Target, an anti-anti-sigma regulatory factor from an unclassified Treponema: MTIEQQRIDDTLYVKVIGKLDTNTSPDLEKFLNENFINARIILCHKLILDLSEVPYISSAGLRVIIQVFKAVAAKAASGLSFEIRNPSEFCMQVFETIGATAFLKITV

Starting design, a 78-residue minibinder: MKEELEEKLEEIDEIFLELFKELLAIFDLRILEALVKIFLKEVEKALEEEEDEEEKEILRQLKDHLELFEDVVEVKMQ

Folding the sequences together gives this model.
Amino acid sequence: MTIEQQRIDDTLYVKVIGKLDTNTSPDLEKFLNENFINARIILCHKLILDLSEVPYISSAGLRVIIQVFKAVAAKAASGLSFEIRNPSEFCMQVFETIGATAFLKITV
Amino acid sequence: MKEELEEKLEEIDEIFLELFKELLAIFDLRILEALVKIFLKEVEKALEEEEDEEEKEILRQLKDHLELFEDVVEVKMQ
């Protein structure tokens, strides 16, 4: 699993490539915490997480997504926001299955 | 962990997500939250007492599923 990032203005674009499972999801969780949620210097207030190259997501991977949502929602007064972009068909199906589409901001 | 165990855990994960969907359709969110917290306590207790590494991995996966379910229910209740 590979993580690519690019900052443009106030937005951090993060692209995940490969499976998000029990083995790989801790790396994404650490990355997002260190570079966005709990960054020492806040350079970006918007996170866009691109899941277009994530062919599989497990319950462990889903939990990272939900935890990021909760952390950003807790800091919404500070202007933080979180959006999922272009989820793979599998990821979208899973989001729909667990009812997360009701609260996650997902753009295609 | 052996490749065969990983395949079984992926199959179990898919079954749990479907069960999760069915539970959300049937139960009130407040009831689900209460039930999940009770089951998490029991799973954590079972995990502390279990000595077999393969059984511990199954219990950890169950714990991960219950924690995901708790998180989703909590968010939906907001």
């Amino acid at each position: 699993m590979t993580i690519e990032q690019q900052r443009i203005d106030d937005t951090l674009y993060v692209k995940v490539i490969g499976k998000l499972d029990t083995n790989t999801s801790p790396d994404l969780e650490k990355f997002l915490n260190e570079n966005f949620i709990n960054a020492r210097i806040i350079l970006c207030h918007k996170l866009i997480l691109d899941l277009s190259e994530v062919p599989y997501i497990s319950s462990a991977g889903l939990r990272v997504i939900i935890q990021v949502f909760k952390a950003v929602a807790a800091k919404a007064a500070s202007g933080l926001s979180f959006e999922i972009r272009n989820p793979s068909e599998f990821c979208m199906q899973v989001f729909e299955t667990i009812g997360a589409t009701a609260f996650l901001k997902i753009t295609v | 962990m052996k490749e065969e165990l990983e395949e079984k855990l992926e199959e179990i994960d898919e079954i749990f997500l479907e069960l999760f969907k069915e539970l959300l359709a049937i139960f009130d969110l407040r009831i689900l939250e209460a039930l999940v917290k009770i089951f998490l306590k029991e799973v954590e207790k079972a995990l502390e007492e279990e000595e077999d590494e393969e059984e511990k991995e199954i219990l950890r996966q169950l714990k991960d599923h219950l924690e995901l379910f708790e998180d989703v229910v909590e968010v939906k209740m907001q």

The site on the target combines hydrophobic residues (L62, I66, F69, V94, I98, F103), the polar S58, S59 and T97, and the positively charged K19, R63 and K70. The binder meets it with helices 1 and 3. All structures and binding effects here come from computer prediction, not laboratory measurement. Each round alters the incumbent, the best design so far.

## Round 1

When E67R and L68Y are introduced, the predicted complex is far weaker. In the incumbent, E67 forms a salt bridge with target R63, and L68 rests against target S59, L62 and R63. The variant has no reliable pose. Charge repulsion or crowding by tyrosine could be responsible.

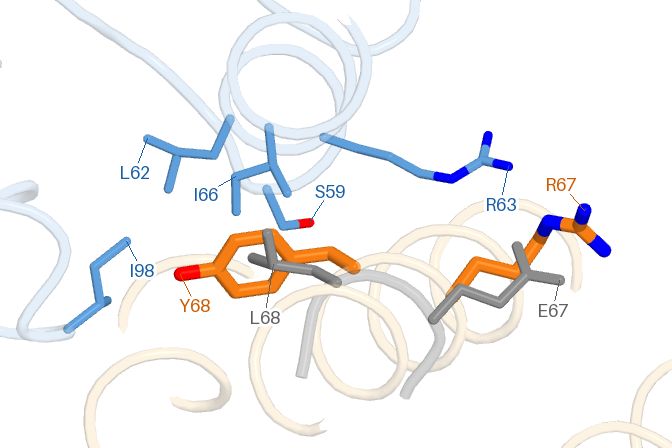
E67R and L68Y near target S59, L62 and R63, with old side chains gray, new ones orange and target residues blue. Only one of the repeated predictions is pictured each time, with dashes for its possible hydrogen bonds; the discussion ignores those that don't recur across predictions.

## Round 2

The E74D, V75F variant looks like a worse binder in the prediction. E74 normally pairs with target K70, while V75 nestles against target F69, K70 and F103. The variant's placement is uncertain: aspartate may fall short of the lysine, or phenylalanine may be too large.

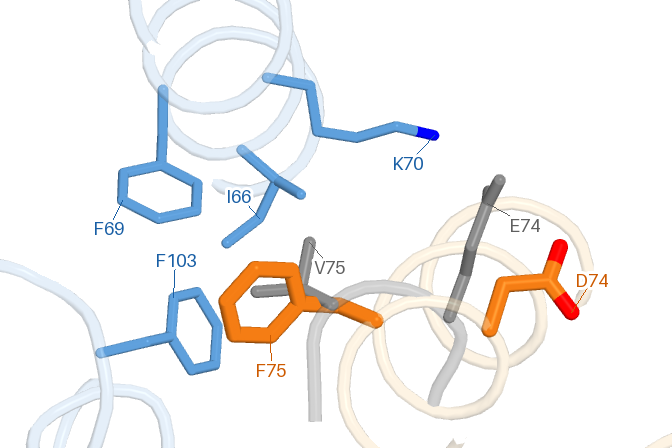
E74D and V75F beside target F69, K70 and F103.

## Round 3

Introducing L24R increases predicted affinity. Leucine only grazes target I98, whereas arginine lies against it and hydrogen-bonds to the backbone of target E96 and T97. Its long reach and hydrogen-bond donors probably explain the gain, although binder H65 loses its bond to target S59. L24R is kept.

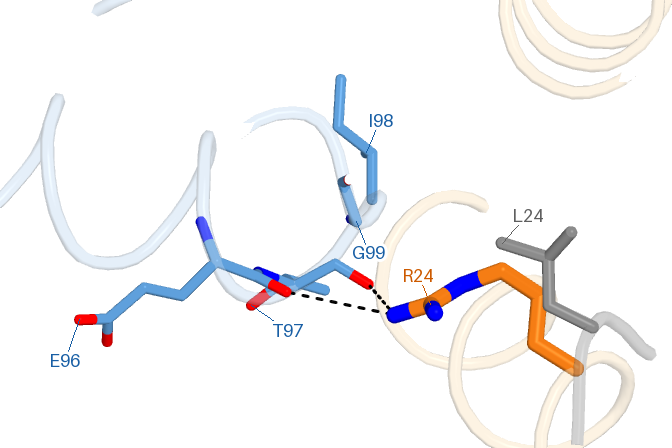
L24R with target E96, T97, I98 and G99.

## Round 4

Under H65D, the interface is expected to become stronger. Histidine now merely touches target S59, and aspartate, a good acceptor for a serine hydroxyl, restores the hydrogen bond. Binder L68 also gains contact with target I98, while R24 releases target E96. H65D joins the incumbent.

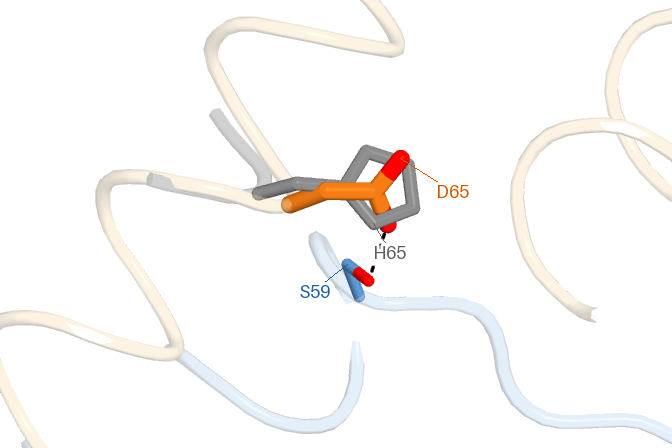
H65D next to target S59.

## Round 5

As a variant of the incumbent, D65Y is a weaker predicted binder. Tyrosine touches target S59 without hydrogen-bonding to it. Despite small gains elsewhere, binder E10 loses target K19 and Y56, and D13 loses target S58, suggesting that the ring displaces helix 1. D65 stays.

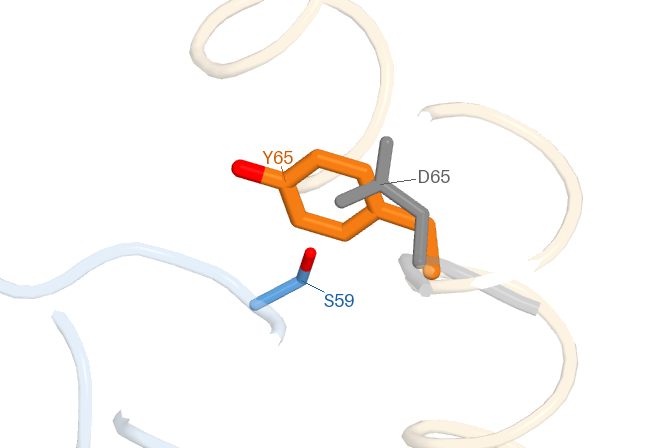
D65Y next to target S59.

## Round 6

The computed effect of E10L with D71R is a large drop in binding. In the incumbent, E10 pairs with target K19 and touches Y56, while D71 bridges target R63 and K70 and hydrogen-bonds to Q67. No dependable pose emerges. Arginine between two positive residues is a plausible cause, but the substitutions are not separated.

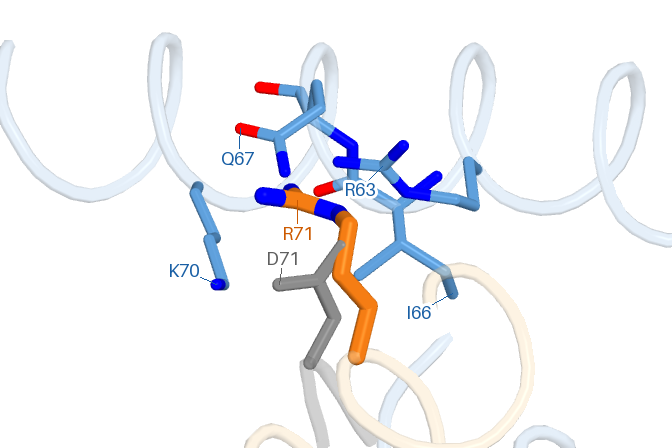
D71R, overlaid on the earlier pose, with target R63, Q67 and K70.

## Round 7

With E14N and L17H, the modelled complex is tighter. Position 14 only brushes target F90 before and after. L17 contacts target L62 and V94, whereas histidine hydrogen-bonds to target S59 and lies against V94 and I98. A ring offering both polar and packing contacts seems suited here, though neither substitution is tested alone.

Elsewhere, binder R24 gains a bond to the target I98 backbone, K76 moves from target F103 to G99, and V72 loosens from target I66. Both substitutions are kept.

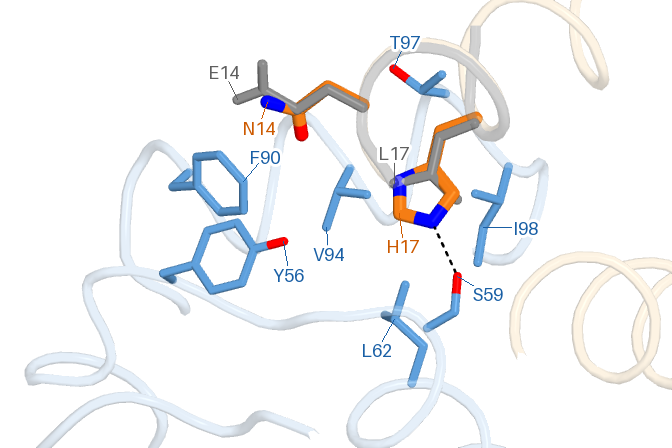
E14N and L17H with target S59, L62, F90, V94 and I98.

## Round 8

The E6M, L68E variant is predicted to be a much poorer binder, with no trustworthy pose. In the incumbent, E6 pairs with target K19 but sits near the like-charged target D21. L68 contacts target S59, L62, R63 and I98, so burying a carboxylate there is probably costly, although E6M may contribute.

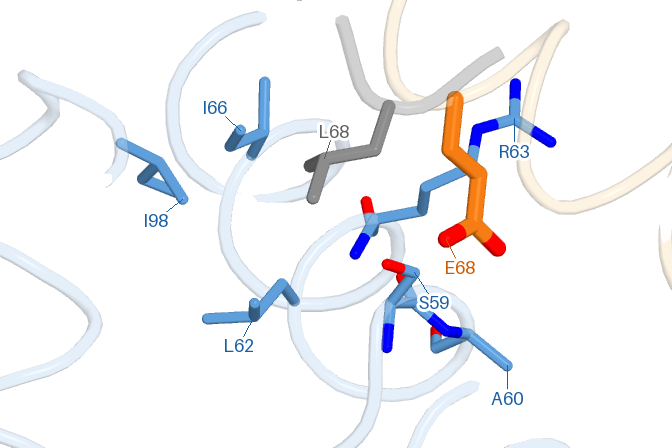
L68E, overlaid on the earlier pose, among target S59, L62, R63 and I98.

## Round 9

Introducing V72E and K76N sharply lowers predicted affinity and leaves the pose unresolved. V72 sits loosely beside target I66, I98 and F103, and K76 hydrogen-bonds to the target G99 backbone. Glutamate may suit these hydrophobic neighbors poorly, and asparagine may be too short to keep the bond.

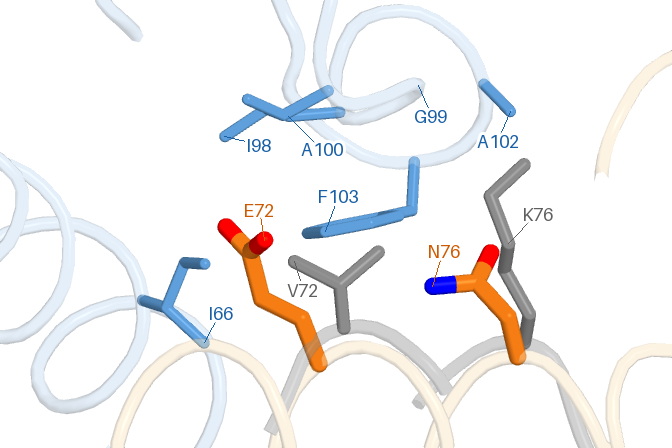
V72E and K76N, overlaid on the earlier pose, near target I66, I98, G99 and F103.

## Round 10

Under E67K, the modelled interface is about as strong as before. Lysine still lies along target R63, with like charges replacing the salt bridge. That bridge appears dispensable, which points suspicion toward L68Y in round 1. The incumbent stands.

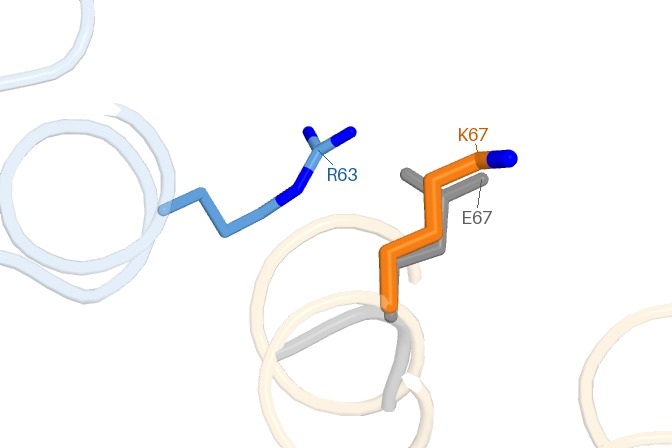
E67K beside target R63.

## Round 11

K8R gives a roughly equally effective binder in the prediction. Neither side chain makes lasting contact with the target, and the charge is unchanged. K8 stays.

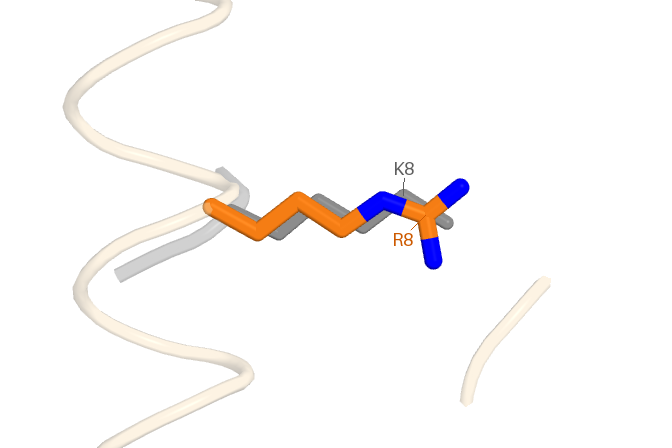
K8R, with no target residue near enough to draw.

## Round 12

Computed target engagement improves with E67L and K76M. Leucine keeps the contact with target R63 without the salt bridge, and methionine keeps the contact with target G99 without the hydrogen bond. Nonpolar side chains may be cheaper to bury here, but the contacts do not show which substitution helps. Both are carried forward.

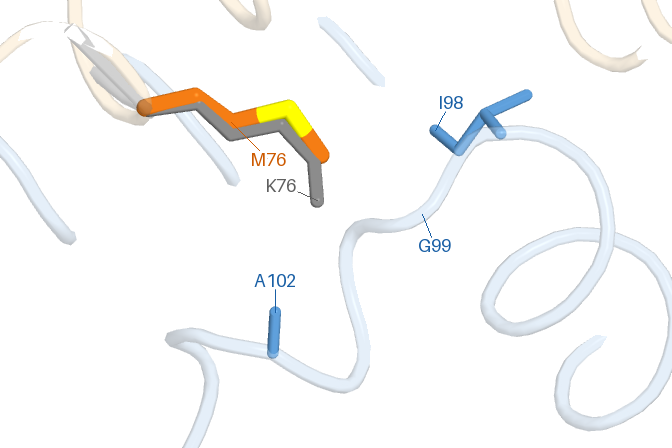
K76M near target I98, G99 and A102.

## Round 13

When E10R is introduced, the predicted complex is essentially no different. Arginine still rests on target Y56 but brings a like charge to target K19, which also loses its salt bridge with binder E6. Pairing with K19 therefore seems optional. E10 is retained.

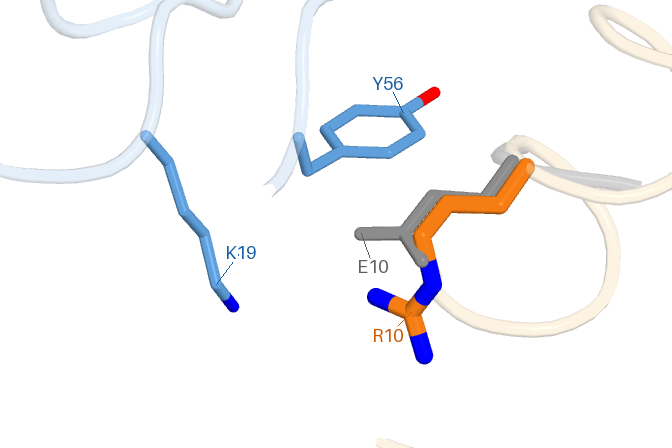
E10R with target K19 and Y56.

## Round 14

The V72E variant looks like a far worse binder, and the prediction finds no convincing pose. Valine only lightly touches target I66, I98 and F103, yet a charge among them is apparently not tolerated. This substitution alone could account for round 9.

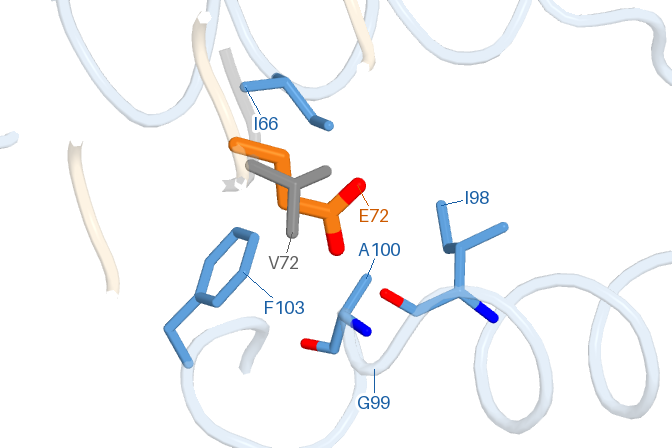
V72E, overlaid on the earlier pose, near target I66, I98 and F103.

## Round 15

Introducing D13S leaves predicted affinity about the same. Aspartate hydrogen-bonds to target Y56 and S59 and contacts S58, whereas serine scarcely reaches S59. A new contact between binder E18 and target T97 may compensate. The incumbent keeps D13.

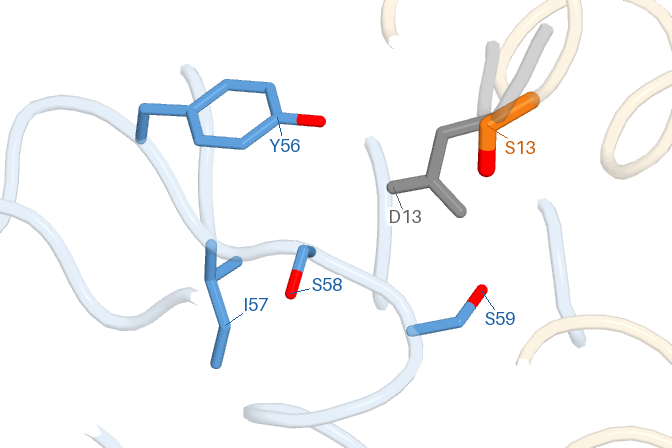
D13S with target Y56, S58 and S59.

## Round 16

Under E10Q and D13T, the interface is expected to weaken. Glutamine keeps target Y56 but loses the K19 salt bridge, and threonine gives up aspartate's hydrogen bonds, only skimming target S59. Binder R24 gains contact with target I98. Similar losses are tolerated singly in rounds 13 and 15, so their combination, or threonine's poor fit in helices, may be the cause. Neither substitution is kept.

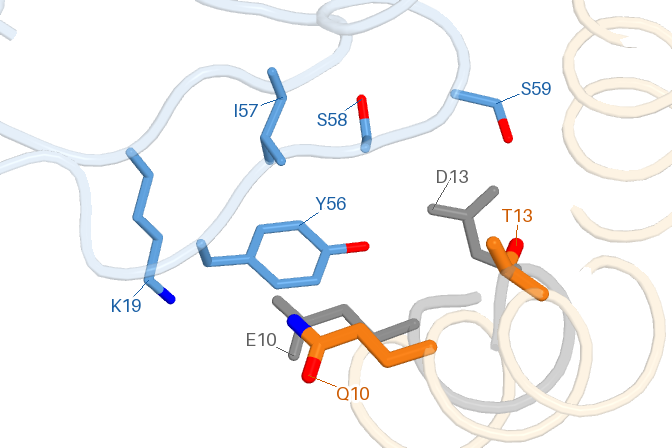
E10Q and D13T with target K19, Y56, S58 and S59.

## The resulting design

The best design is the round 12 incumbent, carrying E14N, L17H, L24R, H65D, E67L and K76M. It has a confidently modelled interface and is predicted to bind far better than the starting design.

Final sequence: MKEELEEKLEEIDNIFHELFKELRAIFDLRILEALVKIFLKEVEKALEEEEDEEEKEILRQLKDDLLLFEDVVEVMMQ

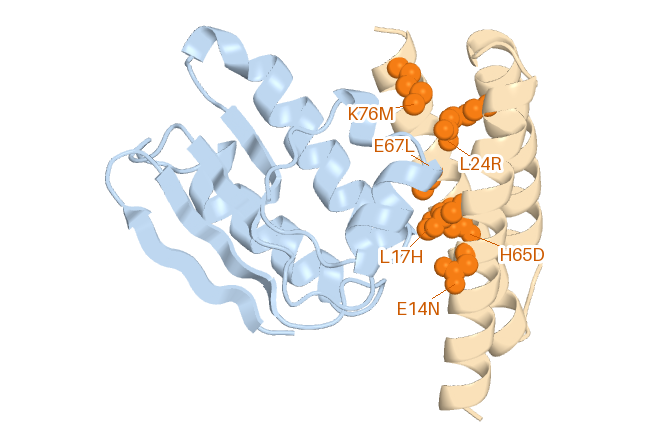
The whole final complex, with the target pale blue, the binder pale orange and side chains that differ from the start as orange spheres.

## What the target wants

The predictions favor a binder that covers the target's hydrophobic patch with modestly sized nonpolar residues at 68, 72 and 75, supported by F20. Around these, they favor hydrogen-bonding partners for target S59 (binder H17 and D65), an arginine at 24 reaching the backbone near target T97, and acidic residues at 71 and 74 facing target R63 and K70. Binder L67 and M76 are favored as a pair. The evidence for positions 17, 68, 71, 74 and 75 comes only from double substitutions.

Salt bridges from binder positions 10 and 67 appear individually expendable, but removing the polar contacts at 10 and 13 together looks risky. The clearest things to avoid are glutamate at 72 and tyrosine at 65. Charge or extra bulk at 68, a positive residue at 71 and a large ring at 75 are also suspect.